# Substitutions in a minibinder against an Lrp/AsnC family regulator

The target was an Lrp/AsnC family transcriptional regulator from Flavobacteriaceae.

Target sequence: MERLDEYDLKILRILQKDSSMSTKKIASALNLTASPVYERIRKLEKEGYIKKYVALLNKKRINKPVTAICMVSLRYHNEGFIDKFDSQIRKLSEVQECYHMAGKVDFFLKINVSGLDEYHDFVRTKLSKIDNIGVLESYFVLKDIIDTTEFYF

Starting binder sequence: MRIRQFVNARVRVPATGIDESLRAEFIATDDRVTARYRRVMRQADRILDYMLDAADRGLTPGAIFILVIRYEFEN

In silico complex, binder last:
């Protein structure tokens, strides 16, 4: 990949805050014309510095206000257990984040639901179908102090 | 598959006088929801609601916020 210059970095800083900002407005903020800004954005997309564009939803407005953090401990750590869990957890659309942890638990999950009844139903009827789960320990978020997609640079 | 469920909750919000706790254990099955289970889960929901309200309103000085739900899966 080619090195990012200062204009590339400035464009990325703008886009990660508000990607609906027009090429014309970005160019004006950078004292550039629109064509080189458009070309730089296309390059940043092509080279994979920008993965995709998405809307961020308000969880309360879509009736998913309860955020559960679930810590998963597997029963057995046999060969291929990461790939097996990976393939199974990807089928559960309720899971917004999943990380393989370097720690005492094996996986971290983040799930949003309308309440504790919905969470229990998800565990009992969907998560339970994943082989090799030994323990799930669930915690609930009281306040989203910081929840940002922005990188500092 | 047999799933044991443990609920451990405590909420204390001095500014409101709320002080509630709950500890319970169940054998969760796909096909059964008992009256006791429903009652305990409603209480856990109320405890969570007290915590969420207190956090949103900044009524957290001296508060205790514990809600952990643990599931153990057995063959």
């Amino acid at each position: 990949m080619e090195r990012l210059d200062e204009y590339d970095l400035k464009i990325l800083r703008i886009l990660q805050k508000d990607s609906s900002m027009s090429t014309k407005k970005i160019a004006s903020a950078l004292n550039l014309t629109a064509s080189p800004v458009y070309e730089r954005i296309r390059k940043l997309e092509k080279e994979g510095y920008i993965k995709k564009y998405v809307a961020l939803l308000n969880k309360k407005r879509i009736n998913k206000p309860v955020t559960a953090i679930c810590m998963v401990s597997l029963r057995y750590h046999n060969e291929g257990f990461i790939d097996k869990f990976d393939s199974q957890i990807r089928k559960l659309s309720e899971v917004q984040e999943c990380y393989h942890m370097a720690g005492k638990v094996d996986f971290f999950l983040k799930i949003n639901v309308s309440g504790l009844d919905e969470y229990h139903d998800f565990v009992r009827t969907k998560l339970s179908k994943i082989d090799n789960i030994g323990v799930l320990e669930s915690y609930f978020v009281l306040k989203d102090i910081i929840d940002t997609t922005e990188f500092y640079f | 598959m047999r799933i044991r469920q443990f609920v451990n909750a405590r909420v204390r919000v001095p500014a409101t006088g709320i002080d509630e706790s709950l500890r319970a254990e169940f054998i969760a099955t796909d096909d059964r929801v008992t009256a006791r289970y429903r009652r305990v889960m409603r209480q856990a929901d109320r405890i969570l609601d007290y915590m969420l309200d207190a956090a949103d309103r900044g009524l957290t000085p001296g508060a205790i916020f514990i809600l952990v739900i643990r599931y153990e899966f057995e063959n």

All structures and outcomes described here were predicted computationally, and none was verified by measurement.

## The pairing strand and its surroundings

The first mutant, p.Val68Met, was predicted to weaken binding severely relative to the starting design, the initial baseline. Val68 sat in the binder's third strand, which paired with a target strand, and rested against target Glu137 and Tyr139. Methionine yielded no reliable model of the complex, suggesting that a short, branched side chain suited this strand position better.

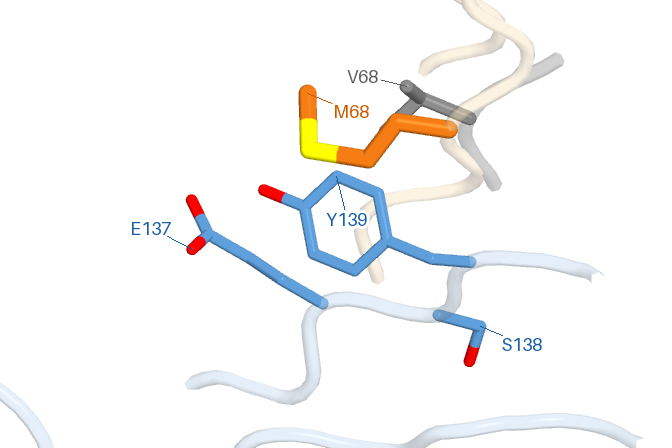
The p.Val68Met site, with the old side chain in gray, the new one in orange and target Glu137, Ser138 and Tyr139 in blue. These views use one predicted model apiece and draw its polar contacts as dashes; only those that persist from model to model count as bonds in the text.

With p.Asp31Asn and p.Arg70Val, computed binding fell sharply and the binder's placement became uncertain. Its loop residue Asp31 had only grazed target Arg124, whereas Arg70 had lain against target Val135 and formed a salt bridge with Glu137. Losing that bridge seemed the likelier cause, although the substitutions were not separated.

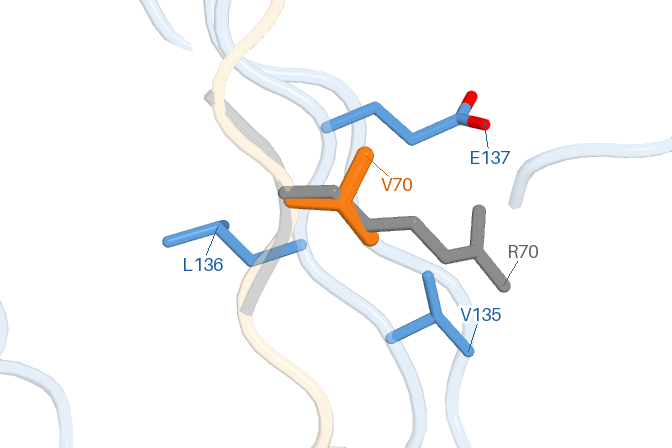
The p.Arg70Val site beside target Val135, Leu136 and Glu137.

Combining p.Gln5Arg with p.Phe73Tyr was predicted to destabilize the complex greatly, leaving no trustworthy structure. Gln5, in the binder's first strand, had hydrogen-bonded to target His120, while Phe73 had nestled among target Ser128, Ile133, Gly134 and Leu136. A hydroxyl may have suited that largely nonpolar patch poorly, but the arginine could also have been responsible.

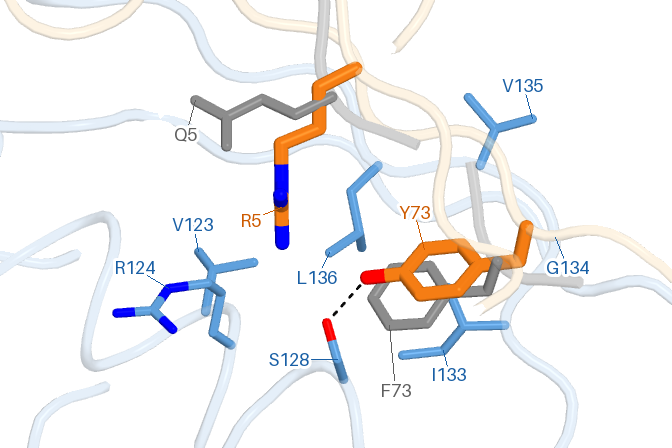
The p.Phe73Tyr and p.Gln5Arg sites, with target residues including Arg124, Ser128, Ile133 and Leu136.

The substitution p.Leu67Met left computed binding about level and was not kept. Both side chains reached from the pairing strand to target Phe140, so either flexible hydrophobic group apparently sufficed. Elsewhere, binder Thr29 lost its backbone hydrogen bond to target Arg124.

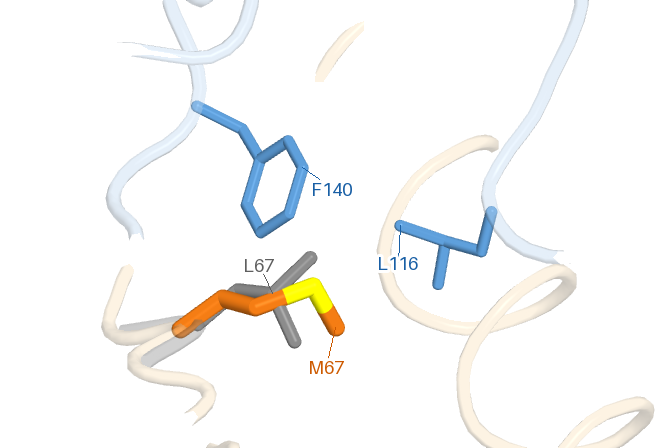
The p.Leu67Met site with target Leu116 and Phe140.

For p.Arg70Ala plus p.Phe73Glu, the prediction was much weaker binding, with no dependable bound arrangement. Alanine could not preserve the salt bridge to target Glu137, and glutamate put a charge where a ring had met target Ile133 and Leu136. Either change could plausibly have done the damage.

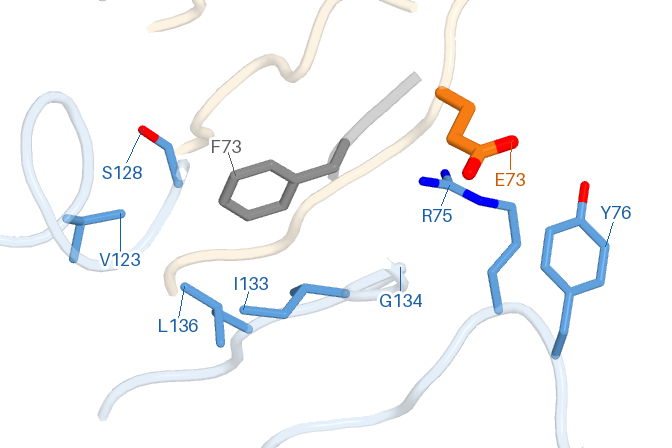
The p.Phe73Glu substitution laid onto the earlier design's pose, near target Arg75, Ser128, Ile133 and Leu136.

## The binder's helix and the target's helical face

The mutant carrying p.Tyr37Leu and p.Ile69Tyr sent computed binding far down and could not be placed with confidence. Tyr37, on the binder's helix, had touched and hydrogen-bonded to target His120. Binder Ile69 had paired its backbone with target Ser138 and fitted against Leu116 and Phe140. Tyrosine may have been too bulky there, though its effect was not isolated.

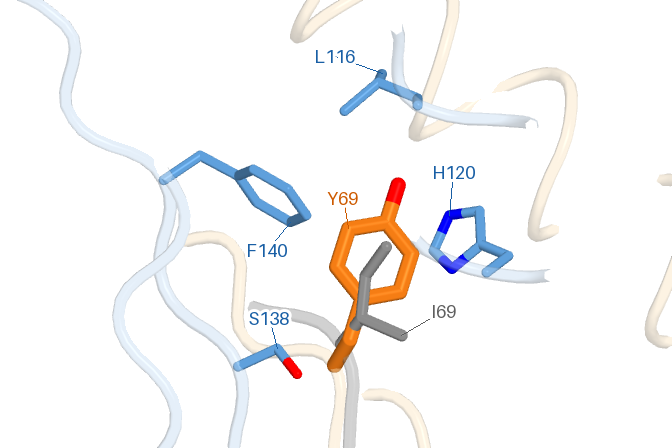
The p.Ile69Tyr site among target Leu116, His120, Ser138 and Phe140.

Predicted binding hardly moved with p.Ala28Leu, and the baseline stood. In the binder's second strand, alanine had skimmed target His120, and leucine instead skimmed Arg124, apparently burying little extra surface. Binder Gln5 also lost its hydrogen bond to target His120.

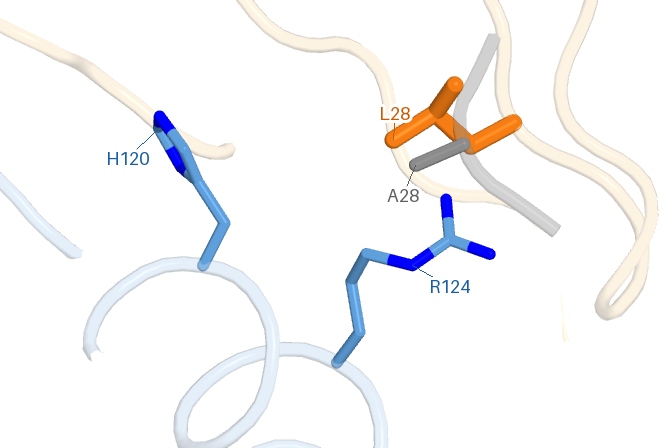
The p.Ala28Leu site near target His120 and Arg124.

Together, p.Ala44Ile and p.Glu72Tyr were predicted to weaken binding drastically. Binder Ala44, in the helix, had made only marginal contact with target Leu116, as had binder Glu72, in the pairing strand, with target Gly134 and Val135. Crowding was conceivable, but these faint contacts did not explain the result, and the mutant gave no reliable complex to inspect.

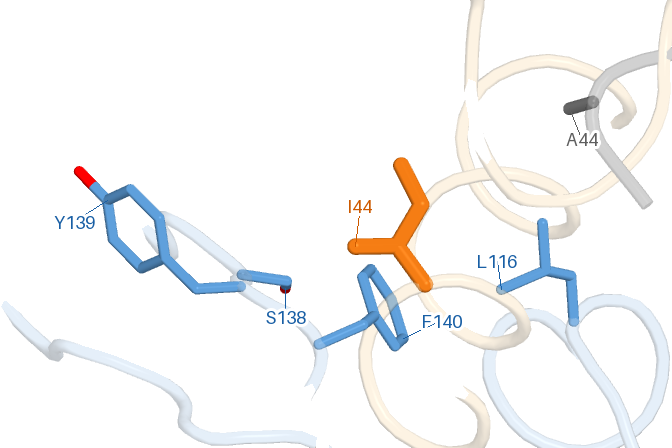
The p.Ala44Ile substitution laid onto the earlier design's pose, with target Leu116, Ser138, Tyr139 and Phe140.

With p.Tyr37Asn, computed binding went up, and this mutant became the baseline. Asparagine touched and hydrogen-bonded to target His120, just as tyrosine had. A smaller polar group may have fitted more comfortably, but the contacts alone did not account for the gain.

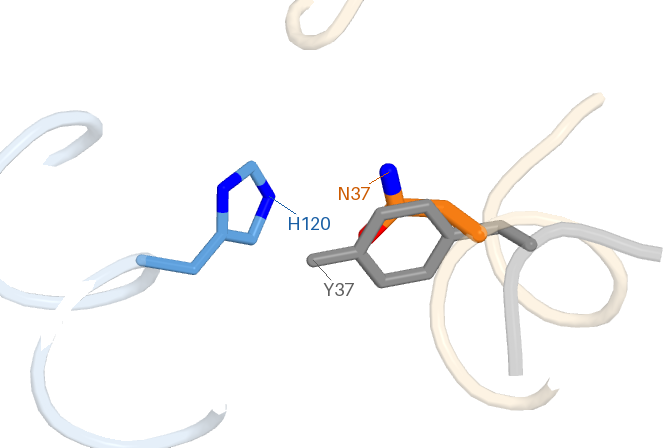
The p.Tyr37Asn site beside target His120.

Adding p.Gln5Val and p.Asp45Gln was predicted to strengthen binding greatly, and both joined Asn37 in the baseline. Binder position 5 only brushed target His120 before and after. On the helix, Gln45 kept aspartate's contact with target Leu116 and the hydrogen bond to its backbone. Binder Ile3 and Val33 newly met target Arg124, and binder Phe26 met His120, while Asn37 lost its hydrogen bond to target His120 and Phe73 lost contact with target Leu136.

Asp45 had been close to target Asp117 in the starting model, so a neutral amide may have eased repulsion. Valine, which favors strands, may also have steadied the binder's sheet. Neither substitution could be credited alone.

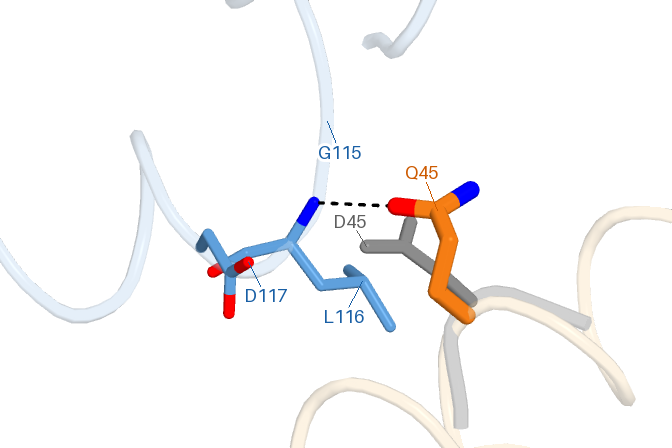
The p.Asp45Gln site with target Gly115, Leu116 and Asp117.

The pair p.Ala28Ser and p.Ala55Val made no real difference to predicted binding, so neither was adopted. Ser28 formed a hydrogen bond to target His120, and Val55, on the helix, extended alanine's contact with target Leu142 to Lys143. Binder Thr29 lost its backbone hydrogen bond to target Arg124, possibly offsetting those additions.

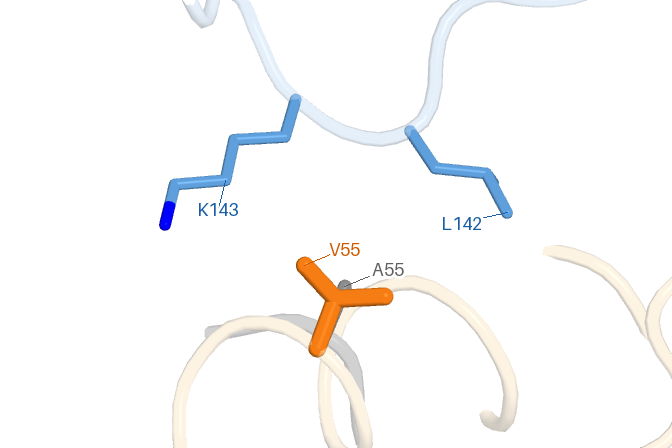
The p.Ala55Val site against target Leu142 and Lys143.

## The loop facing target Arg124

The complex was predicted to be about as stable with p.Asp30Pro as without it, and the baseline was unchanged. This loop position bonded to target Arg124 through its backbone, which probably explained why proline could stand in. Binder Arg42 and Phe73 gained contacts with target Asp117 and Leu136, respectively, while Ile3 and Val33 drew away from target Arg124.

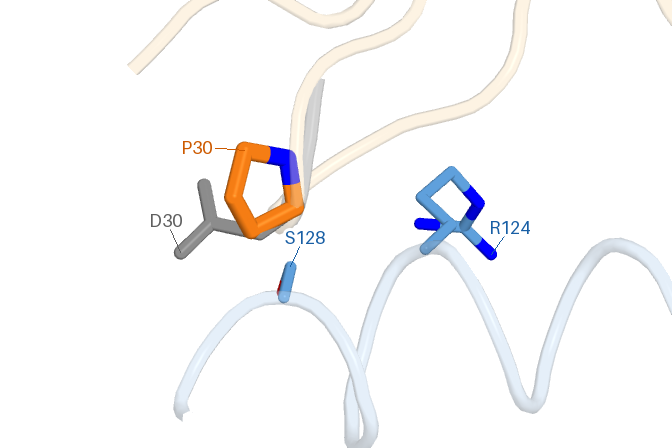
The p.Asp30Pro site near target Arg124 and Ser128.

When p.Ala28Ser accompanied p.Asp30Pro, computed binding again held steady, and the pair was not retained. Ser28 hydrogen-bonded to target His120, Pro30 kept the backbone bond to target Arg124, and binder Phe73 regained target Leu136. As in the earlier serine mutant, binder Thr29 lost its bond to Arg124, suggesting a trade of polar contacts.

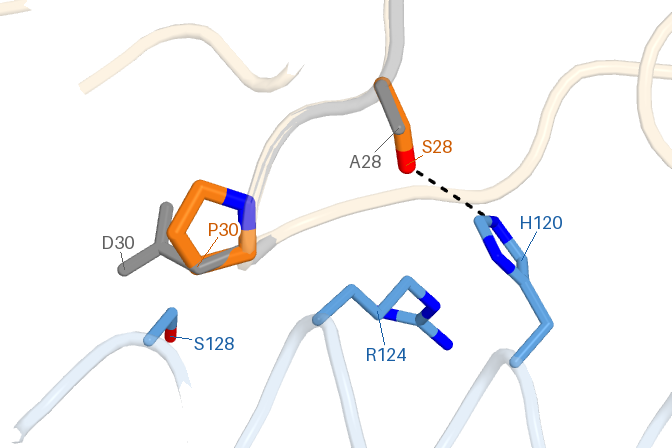
The p.Asp30Pro and p.Ala28Ser sites with target His120, Arg124 and Ser128.

## The binder's tail and the patch around target Leu142

Introducing p.Gln45Met with p.Asn75Trp was predicted to destabilize the complex, so the baseline stayed. Binder Asn75 had scarcely reached target Arg75, whereas tryptophan lay against it and target Ile130 through Ile133, hydrogen-bonding to the Ile133 backbone. Binder Phe73 also picked up target Val123 and Leu136.

Met45, however, touched target Gly115 and Leu116 without glutamine's hydrogen bond, and binder Arg38 lost its salt bridge to target Asp117. Those polar losses may have outweighed the added packing, although the tryptophan could have carried its own cost.

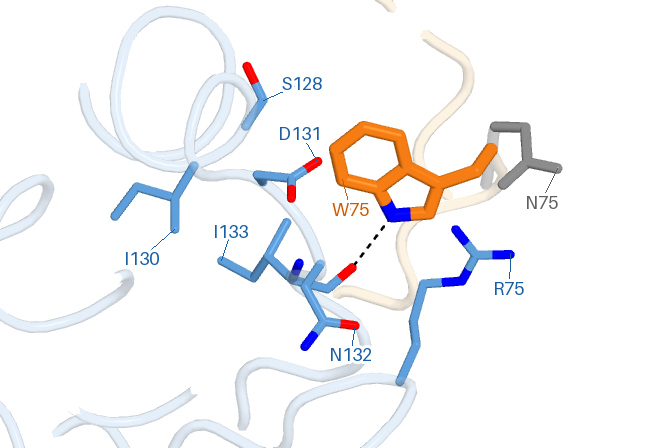
The p.Asn75Trp site with target Arg75, Ser128 and Ile130 through Ile133.

On its own, p.Ala55Val was essentially neutral for predicted binding and was left out. Valine again touched target Lys143 as well as Leu142, so a little more nonpolar contact there seemed to be worth little.

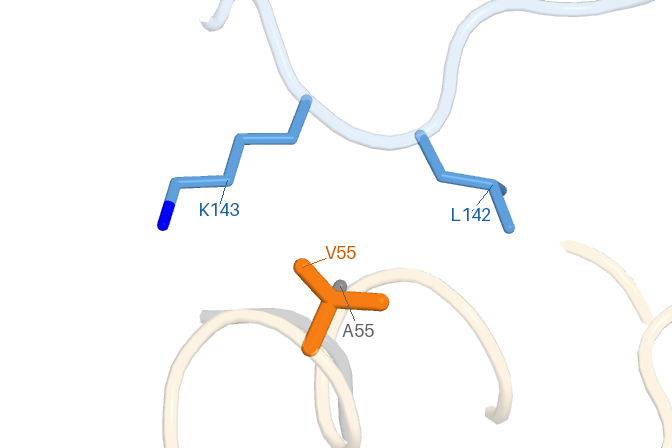
The p.Ala55Val site beside target Leu142 and Lys143.

Shortening a tail side chain with p.Glu74Asp kept computed binding near the baseline, which remained in place. Both acids made only glancing contact with target Arg75, consistent with their length mattering little. Binder Asp30 gained a salt bridge to target Lys129, and Ile3 lost contact with target Arg124.

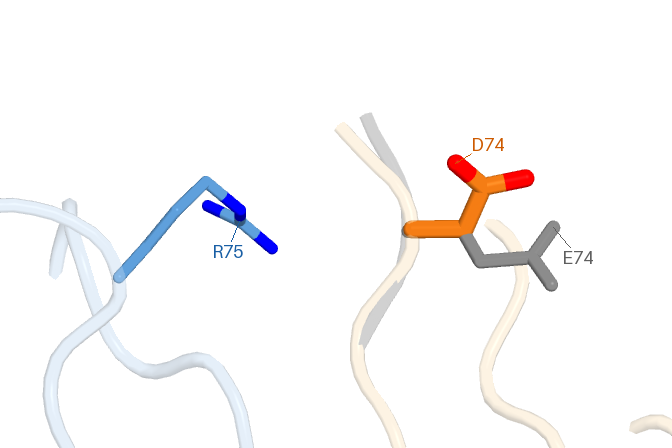
The p.Glu74Asp site near target Arg75.

Under p.Phe26Ser and p.Met51Tyr, computed binding went down, and neither was carried forward. Serine gave up the contact that Phe26 had made from the second strand to target His120, while Tyr51, like methionine, reached from the helix to target Leu142. Binder Ile3 shifted from target Arg124 to Ser128, and Thr29 and Asp30 lost their backbone bonds to Arg124. Binder Met41 and Phe73 gained target Asp117 and Leu136, respectively. Removing the Phe26 ring may have loosened the neighboring loop, but Tyr51 could not be excluded.

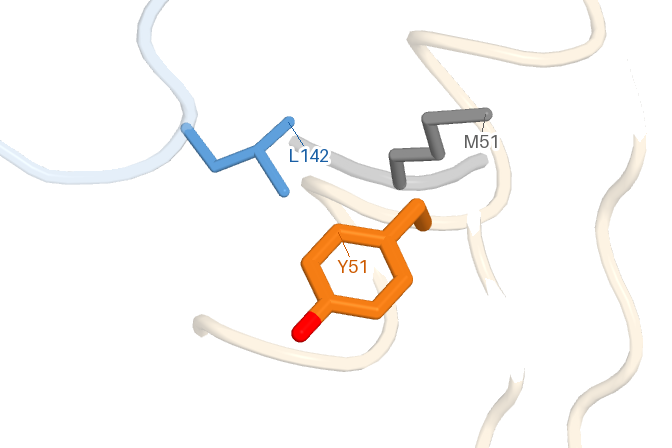
The p.Met51Tyr site against target Leu142.

## The interface as a whole

The best design overall carried p.Gln5Val, p.Tyr37Asn and p.Asp45Gln. Its interface was confidently modelled, and its predicted binding was far stronger than that of the starting binder.

Final binder sequence: MRIRVFVNARVRVPATGIDESLRAEFIATDDRVTARNRRVMRQAQRILDYMLDAADRGLTPGAIFILVIRYEFEN

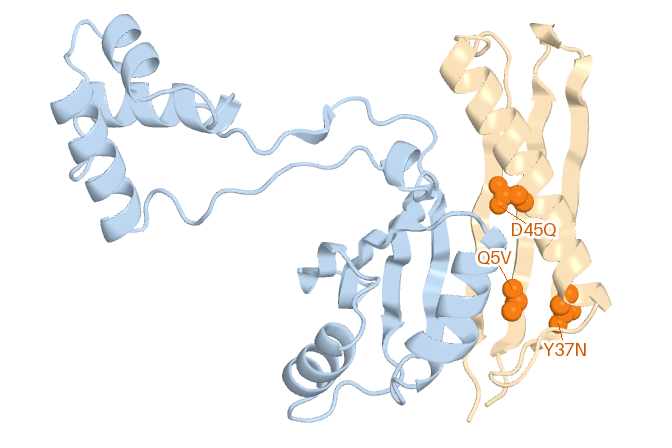
The final complex, with the target in pale blue, the binder in pale orange and side chains that differ from the start as orange spheres.

The predictions favored a binder strand paired along target Gly134 to Ser138. It carried branched Val68 and Ile69, positive Arg70 opposite target Glu137, and aromatic Tyr71 and Phe73 against the target's helix and strand. Hydrophobic binder residues, including Met41, Leu48, Met51, Leu52, Phe65 and Leu67, covered target Leu116, Phe140 and Leu142.

Across the target's helical face, the preferred binder had a small amide at 37 and neutral, hydrogen-bonding Gln45 together with Val5. Its Arg38 bridged target Asp117 and Asp121, its Phe26 lay against target His120, and its loop backbone held target Arg124.

The models argued against disturbing binder positions 68, 69, 70 and 73, though only 68 was tested alone, and against the pairs that removed Phe26 or Gln45. The substitutions tried at 28, 30, 55, 67 and 74 were tolerated, but extra contacts there did not translate into stronger predicted binding.